The surface this binder covers lies on a bacterial ferritin and is made of several helices and a stretch of loop. Hydrophobic side chains mix there with acidic and basic ones. The binder is an antibody Fv, with a heavy and a light chain.

Target sequence: MSKSDLPFHYSDKRISDKMEAALNEQMMTEAAQAQAYLALGSWAEVNNYDGVADFFYKHSAEERNHMFKFLEYINERGGEAKIGAIPAPRDNPSDLESCIEDIWQHELDNSRKIYALVDLALEERDWATFNFLQWFVKEQIEEEALIGDLRDKFSLASREKQDNQNFYSFDRDMSNASQSGEIPREKSLDE

Starting binder: VH: QVQLQQPGAELVKPGASVKVSCKASGYTYINPSIYWVKQRPGQGLEWIGRIYLVIELANYNQKFKGKATLTVDKSSSTAYMQLSSLTSEDSAVYYCAIYYSLPYYYDEYWGQGTSVTVSS VL: DIVMTQSQKFMSTSVGDRVSVTCKASQNIYRGLAWYQQKPGQSPKALIYSASNRFSGVPDRFTGSGSGTDFTLTISNVQSEDLAEYFCQQYYSETYTFGAGTKLELK

The predicted pose of the binder on its target:
């Protein structure tokens, strides 16, 4: 089966130059986030936060899949996904609390980037891209909820930090979240 | 080497508008932000808002909504801040800063500032 | 808006000393705090993010600490080039706010 058997010409671009550029930048953002979460997973493992490490490793893989969703969409619409350089992750976190707060702020920022792509799609009446982006809108709602709950539960554990059992319970809850895709609400800090 | 270039000074009349540029160079960031800060003589710093260089999404401090408008020209990596309906209260040094963050990754660099003087 | 209070406007020190600049937030900002250095006639330079993490190229003598509402920037073994104004800034909320600054002066 050759390309000449297809119902349309693949050289036709079905997204604007502006949308193609914006989608490419977001694709590379997802790739850079995957690399950063991988580095955080390694840091957590070295510091014996095995549950946290497992969560970060799986989250890194999820961000990589997000990159591929953008890549495939750009190419499908007759654009060109352009793979660029990914910056090296920075120094390791000084502690788990600072790590959690940073990823919370980052997830809020990523949601804004996704919303800007939706706004551009609406402005251009690009309904296919609008529909494609709805998956990421839902994903960001879930990401914010997950990381927000994590931050709140860690804040409670920190106020009781003279009790090391709260930190071990928190680490176990992180391991459970990586397996299920969400932090167990009823079991996290009460165990 | 990351650099932000701003004009040194702008002299403007009350009631007019001014557009301050901030040209970024030497960065390898994927989708960095530019944010703007106001500093009046002998006073602290006020955050005005931010804008992404690629997506052109702006967020504003509520205090500056209607006063400041942030835009970008991605092709030249230049951010702009327009101040409207200028009064003496707008006389200040205005800085732009570029920042880029990922999970537990943060870089930030500042321009040299633009001195805006509103005088009749 | 979250108010950031630096209670000391001026602090006197000598080269080699240890000095601490304090900052208090009007509400819990967790660790969403940065520290900046500004020398006369210059733009601010970022020193610390997430309350305790040094930016690249910042000397080890600068350390940040604290969480919640009370934060401290400590400069050990003060050098003459450290004589500047220091600002805290919260970025926990969507609207960033700065402290009024603390000037570090030579005795």

Every structure and binding effect here is computed, and none is measured. Binder residues carry H: or L: for their chain and are numbered sequentially along it, not by an antibody scheme. Residues without a prefix belong to the target. Each candidate is built on the best design so far, the baseline, and compared with it.

## Candidate 1

Which bin does H:P103→F/H:Y105→E belong in: stronger binder, weaker binder, or no change? Weaker binder, by prediction.

In CDR-H3, a rigid proline becomes aromatic and a tyrosine becomes an acid. Neither the starting design nor this candidate can be placed reliably on ferritin, so contacts cannot explain the drop. The starting design stays as the baseline.

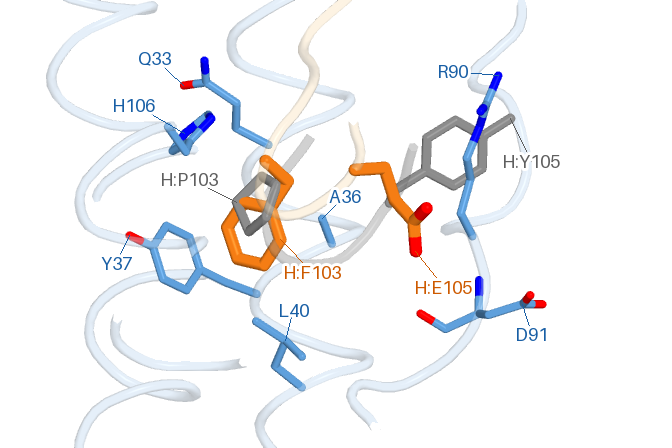
H:P103→F/H:Y105→E near Y37, L40 and R90, with old side chains gray, new ones orange and target residues blue. In every panel, a dashed line is a polar contact in that particular model; a bond that most other predictions lack is treated as absent in the text.

## Candidate 2

Say we engineer H:Y52→V/H:E56→L/L:F55→W into the binder: gain, loss, or no real change? A predicted loss.

CDR-H2 trades an aromatic ring and a negative charge for aliphatic side chains, while CDR-L2 takes a larger ring. The binding position remains uncertain, leaving no dependable contacts to compare. The changes are dropped.

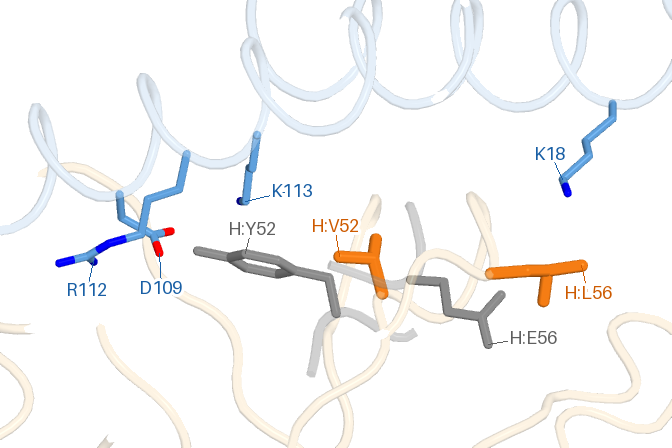
H:Y52→V/H:E56→L with K18, D109, R112 and K113.

## Candidate 3

What is your best estimate: does H:Y52→R/L:S50→Y strengthen, weaken or preserve binding? Weakens, by this estimate.

A positive charge enters CDR-H2 and a bulky ring enters CDR-L2. The model still cannot settle where the binder sits, so the cause is unknown and the baseline stands.

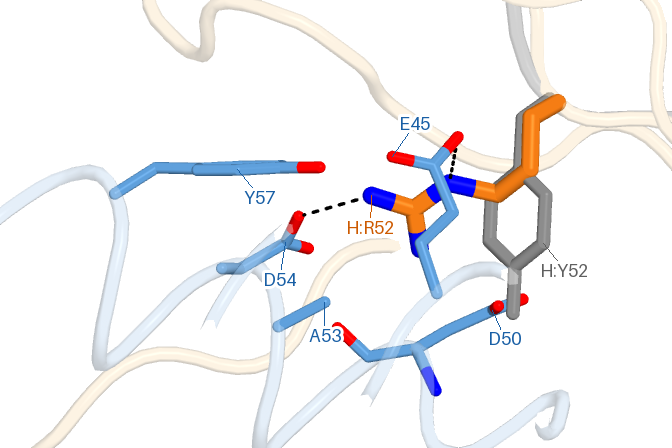
H:Y52→R with E45, D50 and D54, the old binder laid onto the new pose.

## Candidate 4

Is H:E56→R/L:S50→T/L:R54→Y likely to improve, impair or maintain binding? The prediction is that it roughly maintains it.

This reverses a charge in CDR-H2 and removes another from CDR-L2. A tie between designs with no dependable placement says little about what these positions prefer, and nothing is carried forward.

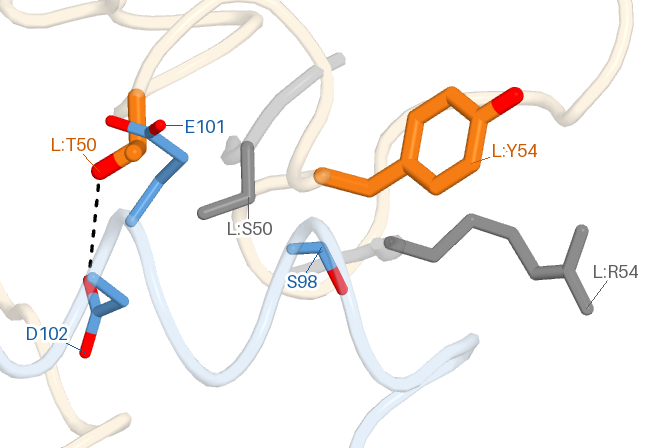
L:S50→T/L:R54→Y with S98, E101 and D102.

## Candidate 5

Does H:Y106→L/L:Y91→R strengthen or weaken the complex? It strengthens it greatly, as modelled.

With a tyrosine replaced in each CDR3, the binder takes up a well-defined position. H:L106 hydrogen bonds to R90 in the target's loop, and L:R91 to Q105 on a helix. Both bonds use the binder's backbone, so the new side chains may help indirectly, by letting the loops take a shape that fits. Their shares cannot be separated, and both enter the baseline.

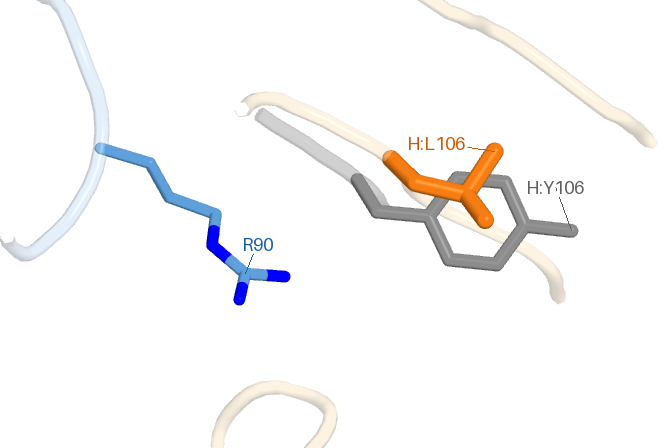
H:Y106→L beside R90.

## Candidate 6

Where would you sort H:Y104→L/L:N53→Y: stronger, weaker, or unchanged? A much weaker binder, by prediction.

In the baseline, H:Y104 of CDR-H3 lies against L40, N92, P93 and D102, and its backbone bonds to D102. L:N53 of CDR-L2 hydrogen bonds to S94 and S98. After the changes, the binder has no reliable placement. A tyrosine may be too bulky for the asparagine's polar spot, but either change could be responsible. Neither is kept.

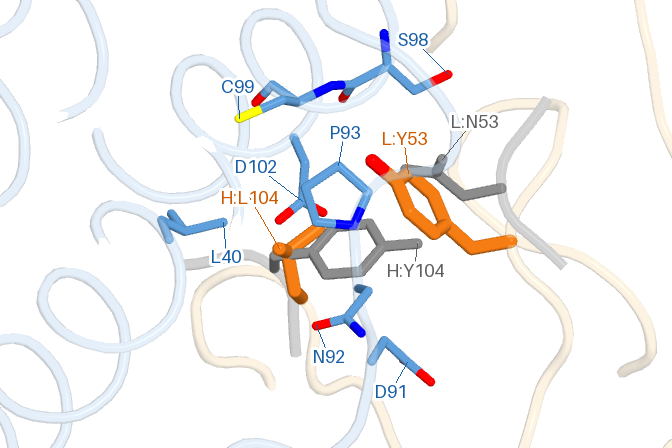
H:Y104→L/L:N53→Y with L40, P93, S98 and D102.

## Candidate 7

Suppose we build in L:N28→T/L:R31→Y/L:N53→H: is that a gain, a loss, or no real change? A loss, as computed.

In CDR-L1, L:T28 gives up the asparagine's hydrogen bond to R159. L:Y31 touches E101 and R151 but cannot make the arginine's salt bridge with E97. L:H53 bonds to the backbone of S98 and no longer to S94. Heavy-chain contacts also shift, with gains and losses. The forfeited polar links plausibly outweigh the new contacts, and the baseline is unchanged.

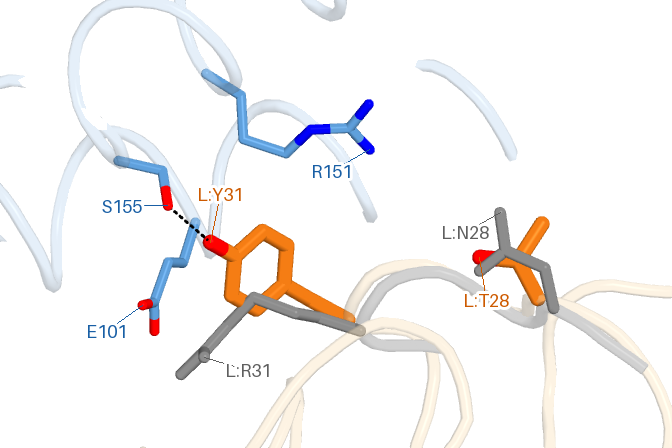
L:N28→T/L:R31→Y with E101, R151 and S155, the old binder laid onto the new pose.

## Candidate 8

By your estimate, does H:Y104→R/L:N53→G strengthen, weaken or preserve binding? It weakens it sharply, by this estimate.

The defined binding position disappears. Arginine would bring a charge to the hydrophobic L40 and P93, and glycine has no side chain to bond with S94 or S98. Either could be costly, and both are discarded.

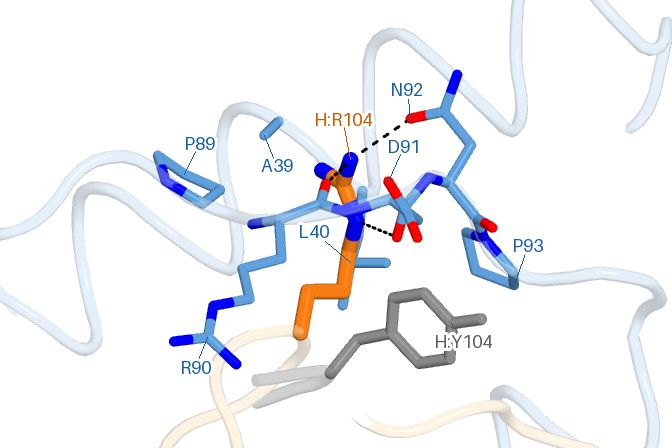
H:Y104→R with L40, P89, R90 and P93.

## Candidate 9

Should H:N31→P/H:Y99→R/L:Y49→W improve, impair or maintain binding? It likely impairs it severely, according to the model.

Beforehand, H:N31 of CDR-H1 rests against K113, and H:Y99 of CDR-H3 only grazes D109. The framework residue L:Y49 hydrogen bonds to R90 and lies against D102. Afterwards, the complex is too uncertain to read. Proline restricts the backbone and tryptophan lacks tyrosine's hydroxyl, but no single cause is isolated. The baseline holds.

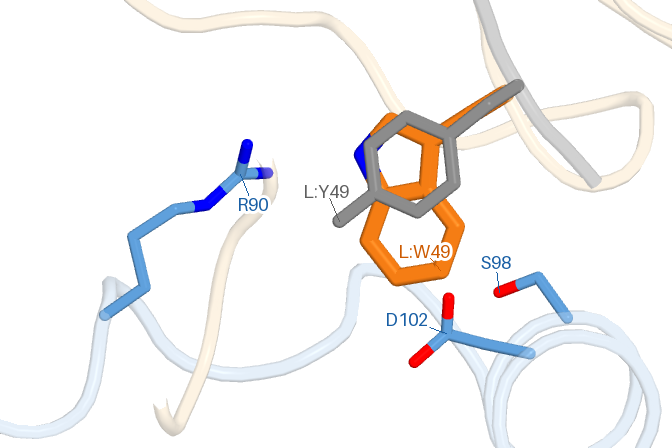
L:Y49→W with R90, S98 and D102, the candidate laid onto the earlier design's pose.

## Candidate 10

Is the complex strengthened or weakened by H:L57→D/L:Y96→F? It is greatly weakened in the prediction.

H:L57 of CDR-H2 sits against A116, while L:Y96 of CDR-L3 just brushes R112. The candidate cannot be docked with confidence. Aspartate is a poor partner for alanine and may be repelled by nearby D119, though the lost tyrosine hydroxyl could also matter. Both changes are dropped.

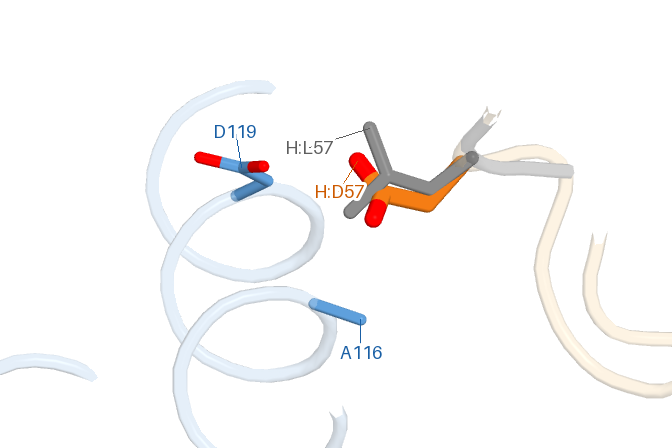
H:L57→D with A116 and D119.

## Candidate 11

Stronger binder, weaker binder, or no change: which fits H:I30→V/H:Y52→K/L:Y30→P? A far weaker binder, as computed.

H:I30 of CDR-H1 leans on E25 and M28. H:Y52 hydrogen bonds to D109 and lies along R112 and K113, where a lysine would meet like charges. L:Y30 of CDR-L1 covers R151, D152 and S155, bonding to D152. With all of these disturbed at once, the binder loses its clear placement and the blame cannot be divided. The baseline remains.

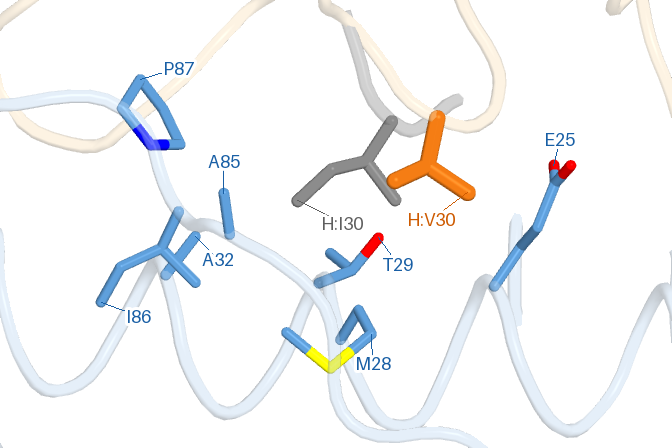
H:I30→V with E25, M28 and T29, the candidate laid onto the earlier design's pose.

## Candidate 12

Say we introduce H:Y52→W/L:I29→V: gain, loss, or no real change in binding? A modelled loss.

H:W52 still touches K113 but loses the tyrosine's contact with R112 and its hydrogen bond to D109. R112 also leaves H:R50 and meets L:E94. Position L:29 makes no lasting contact with either side chain, so the tryptophan is the likelier cause, perhaps for want of a hydroxyl. Neither change is kept.

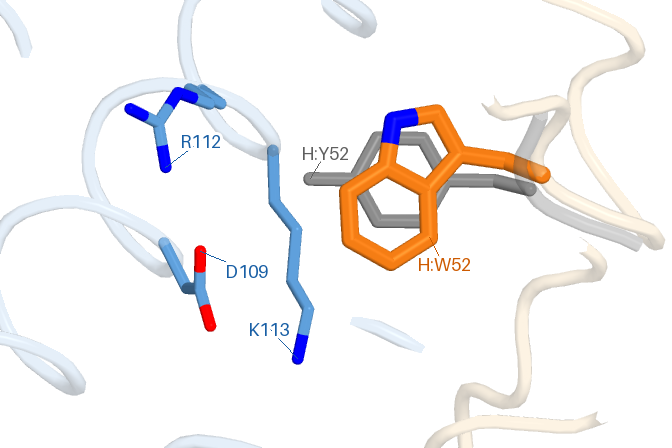
H:Y52→W with D109, R112 and K113.

## Candidate 13

Would you estimate that H:R50→K/H:S101→R strengthens, weakens or preserves binding? Weakens it greatly, by this estimate.

H:R50 of CDR-H2 forms a salt bridge with D109 while lying against the like-charged R112. H:S101 of CDR-H3 lightly touches H106 and D109. The candidate has no trustworthy position on the target. Lysine keeps the charge but has less reach, and arginine may crowd the serine's space. Both are set aside.

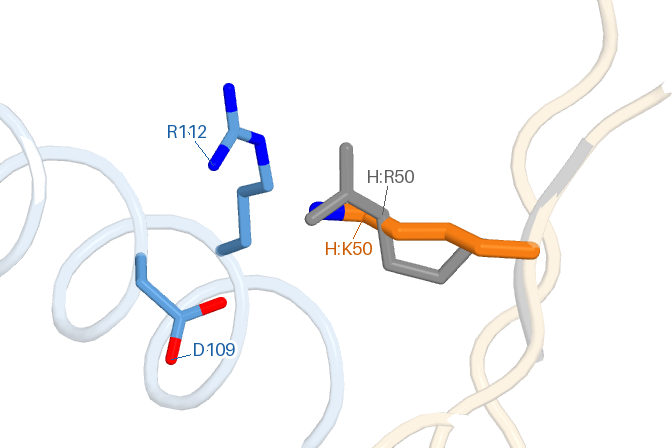
H:R50→K with D109 and R112, the candidate laid onto the earlier design's pose.

## Candidate 14

Does L:Y30→S improve, impair or maintain binding? It likely impairs it, going by the prediction.

Serine hydrogen bonds to R151, but the tyrosine's packing against R151, D152 and S155 is gone, along with its bond to D152. Heavy-chain contacts with R112, K113 and L117 also loosen. This lone change suggests that a hydroxyl is not enough here and that the ring's breadth matters. The tyrosine stays.

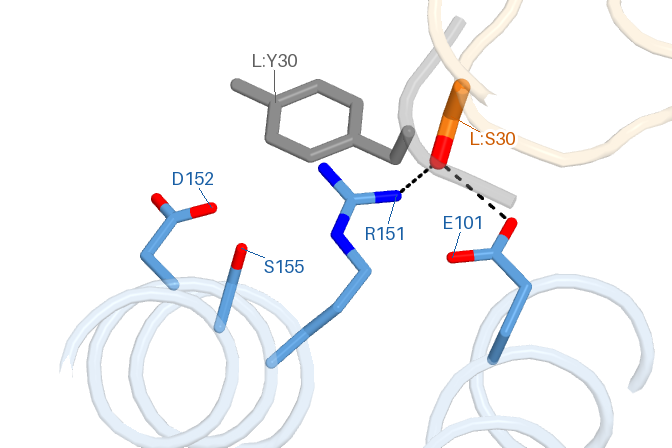
L:Y30→S with E101, R151, D152 and S155.

## Candidate 15

Does H:L57→H/H:P103→L/H:Y104→L strengthen or weaken the complex with the target? It is predicted to strengthen it.

H:H57 keeps the contact with A116 and adds a hydrogen bond to D119, the acid that aspartate may have repelled. H:L103 retains the proline's contacts with A36, Y37 and H106 and lets go of Q33. It also reaches L40, D102 and I103, and bonds through its backbone to H106. H:L104 stays on L40, trades N92, P93 and D102 for A36 and P89, and makes a backbone-to-backbone bond with R90. Elsewhere, H:N31 picks up E25 and H:V54 meets A21, while contacts with R112 and A32 are lost.

The leucines appear to suit this largely hydrophobic patch, though credit belongs to the whole set, which enters the baseline. H:Y104→L also appears in candidate 6, so its effect may depend on its neighbors, or L:N53→Y may be the culprit there.

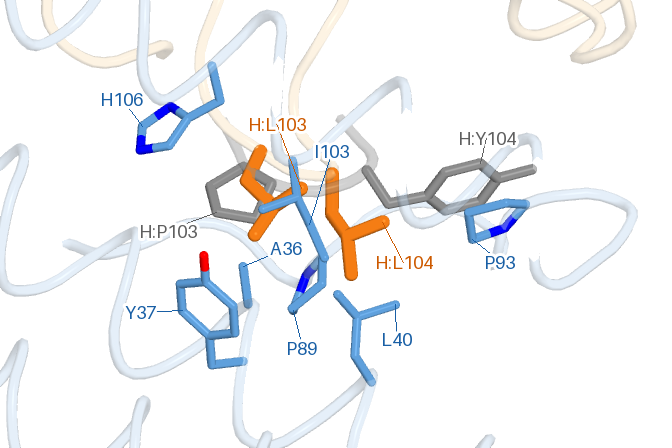
H:P103→L/H:Y104→L with A36, Y37, L40, P89, I103 and H106.

## Candidate 16

Which bin suits H:Y109→S: stronger binder, weaker binder, or no change? Essentially no change in predicted binding.

This tyrosine at the end of CDR-H3 only skims R90, and serine makes no persistent contact. H:D107 loses its salt bridge with R90, while H:L102 regains A32. The ring seems dispensable, or these shifts offset each other. The baseline keeps its tyrosine.

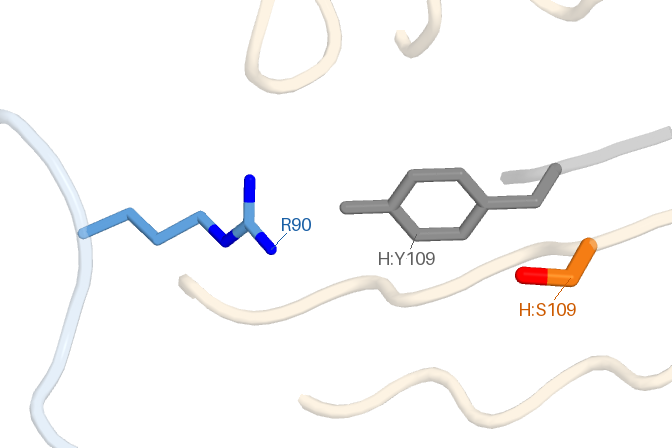
H:Y109→S near R90.

## Candidate 17

Say we engineer in H:Y100→V: gain, loss, or no real change? A large predicted gain.

Neither side chain at this CDR-H3 position keeps contact with the target. H:I30 gains T29, while H:L103 loses L40 and its backbone bond to H106, so the contacts do not explain the result. The smaller, branched valine may help the loop hold a favorable shape. The change enters the baseline.

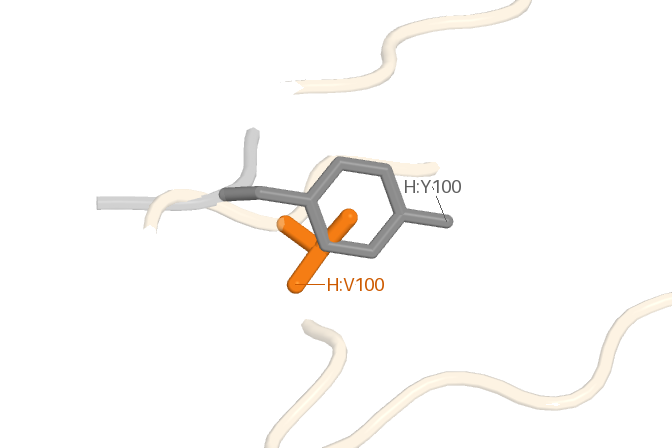
H:Y100→V, with no target residue close enough to be drawn.

## The resulting design

Candidate 17 is the best overall, with a confidently modelled interface and predicted binding far above the start. It carries H:L57→H/H:Y100→V/H:P103→L/H:Y104→L/H:Y106→L/L:Y91→R.

Final binder: VH: QVQLQQPGAELVKPGASVKVSCKASGYTYINPSIYWVKQRPGQGLEWIGRIYLVIEHANYNQKFKGKATLTVDKSSSTAYMQLSSLTSEDSAVYYCAIYVSLLLYLDEYWGQGTSVTVSS VL: DIVMTQSQKFMSTSVGDRVSVTCKASQNIYRGLAWYQQKPGQSPKALIYSASNRFSGVPDRFTGSGSGTDFTLTISNVQSEDLAEYFCQQRYSETYTFGAGTKLELK

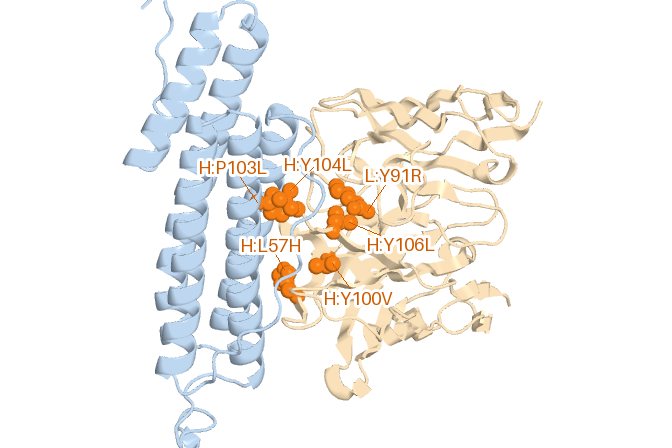
The whole final complex, with the target pale blue, the binder pale orange and side chains that differ from the start as orange spheres.

## What this target wants

The predictions favor hydrophobic side chains where the heavy chain meets the helices. H:L103 and H:L104 together cover A36, Y37, L40, P89 and I103. H:I30 lies on M28 and T29, and H:I55 on A22, A116, L117 and L120. Behind these contacts, the better designs have aliphatic residues in place of tyrosine at H:100 and H:106, although only valine at H:100 is tested alone.

Polar links surround this patch. Binder backbone bonds reach E25, R90, Q105 and H106. The acids H:E56, H:D107 and L:E94 pair with K18, R90 and R112, respectively. The predictions also favor a broad aromatic side chain at L:30 against R151 and, less directly, keeping H:Y52, L:R31 and L:N53. Neutral histidine is accommodated at H:57 beside A116, though its bond to D119 is not seen in the final model.

They argue against shrinking L:Y30. With less certainty, since these changes come in groups, they also disfavor an acid at H:57 near D119, a charge at H:104 against L40, and lysine at H:52 beside R112 and K113.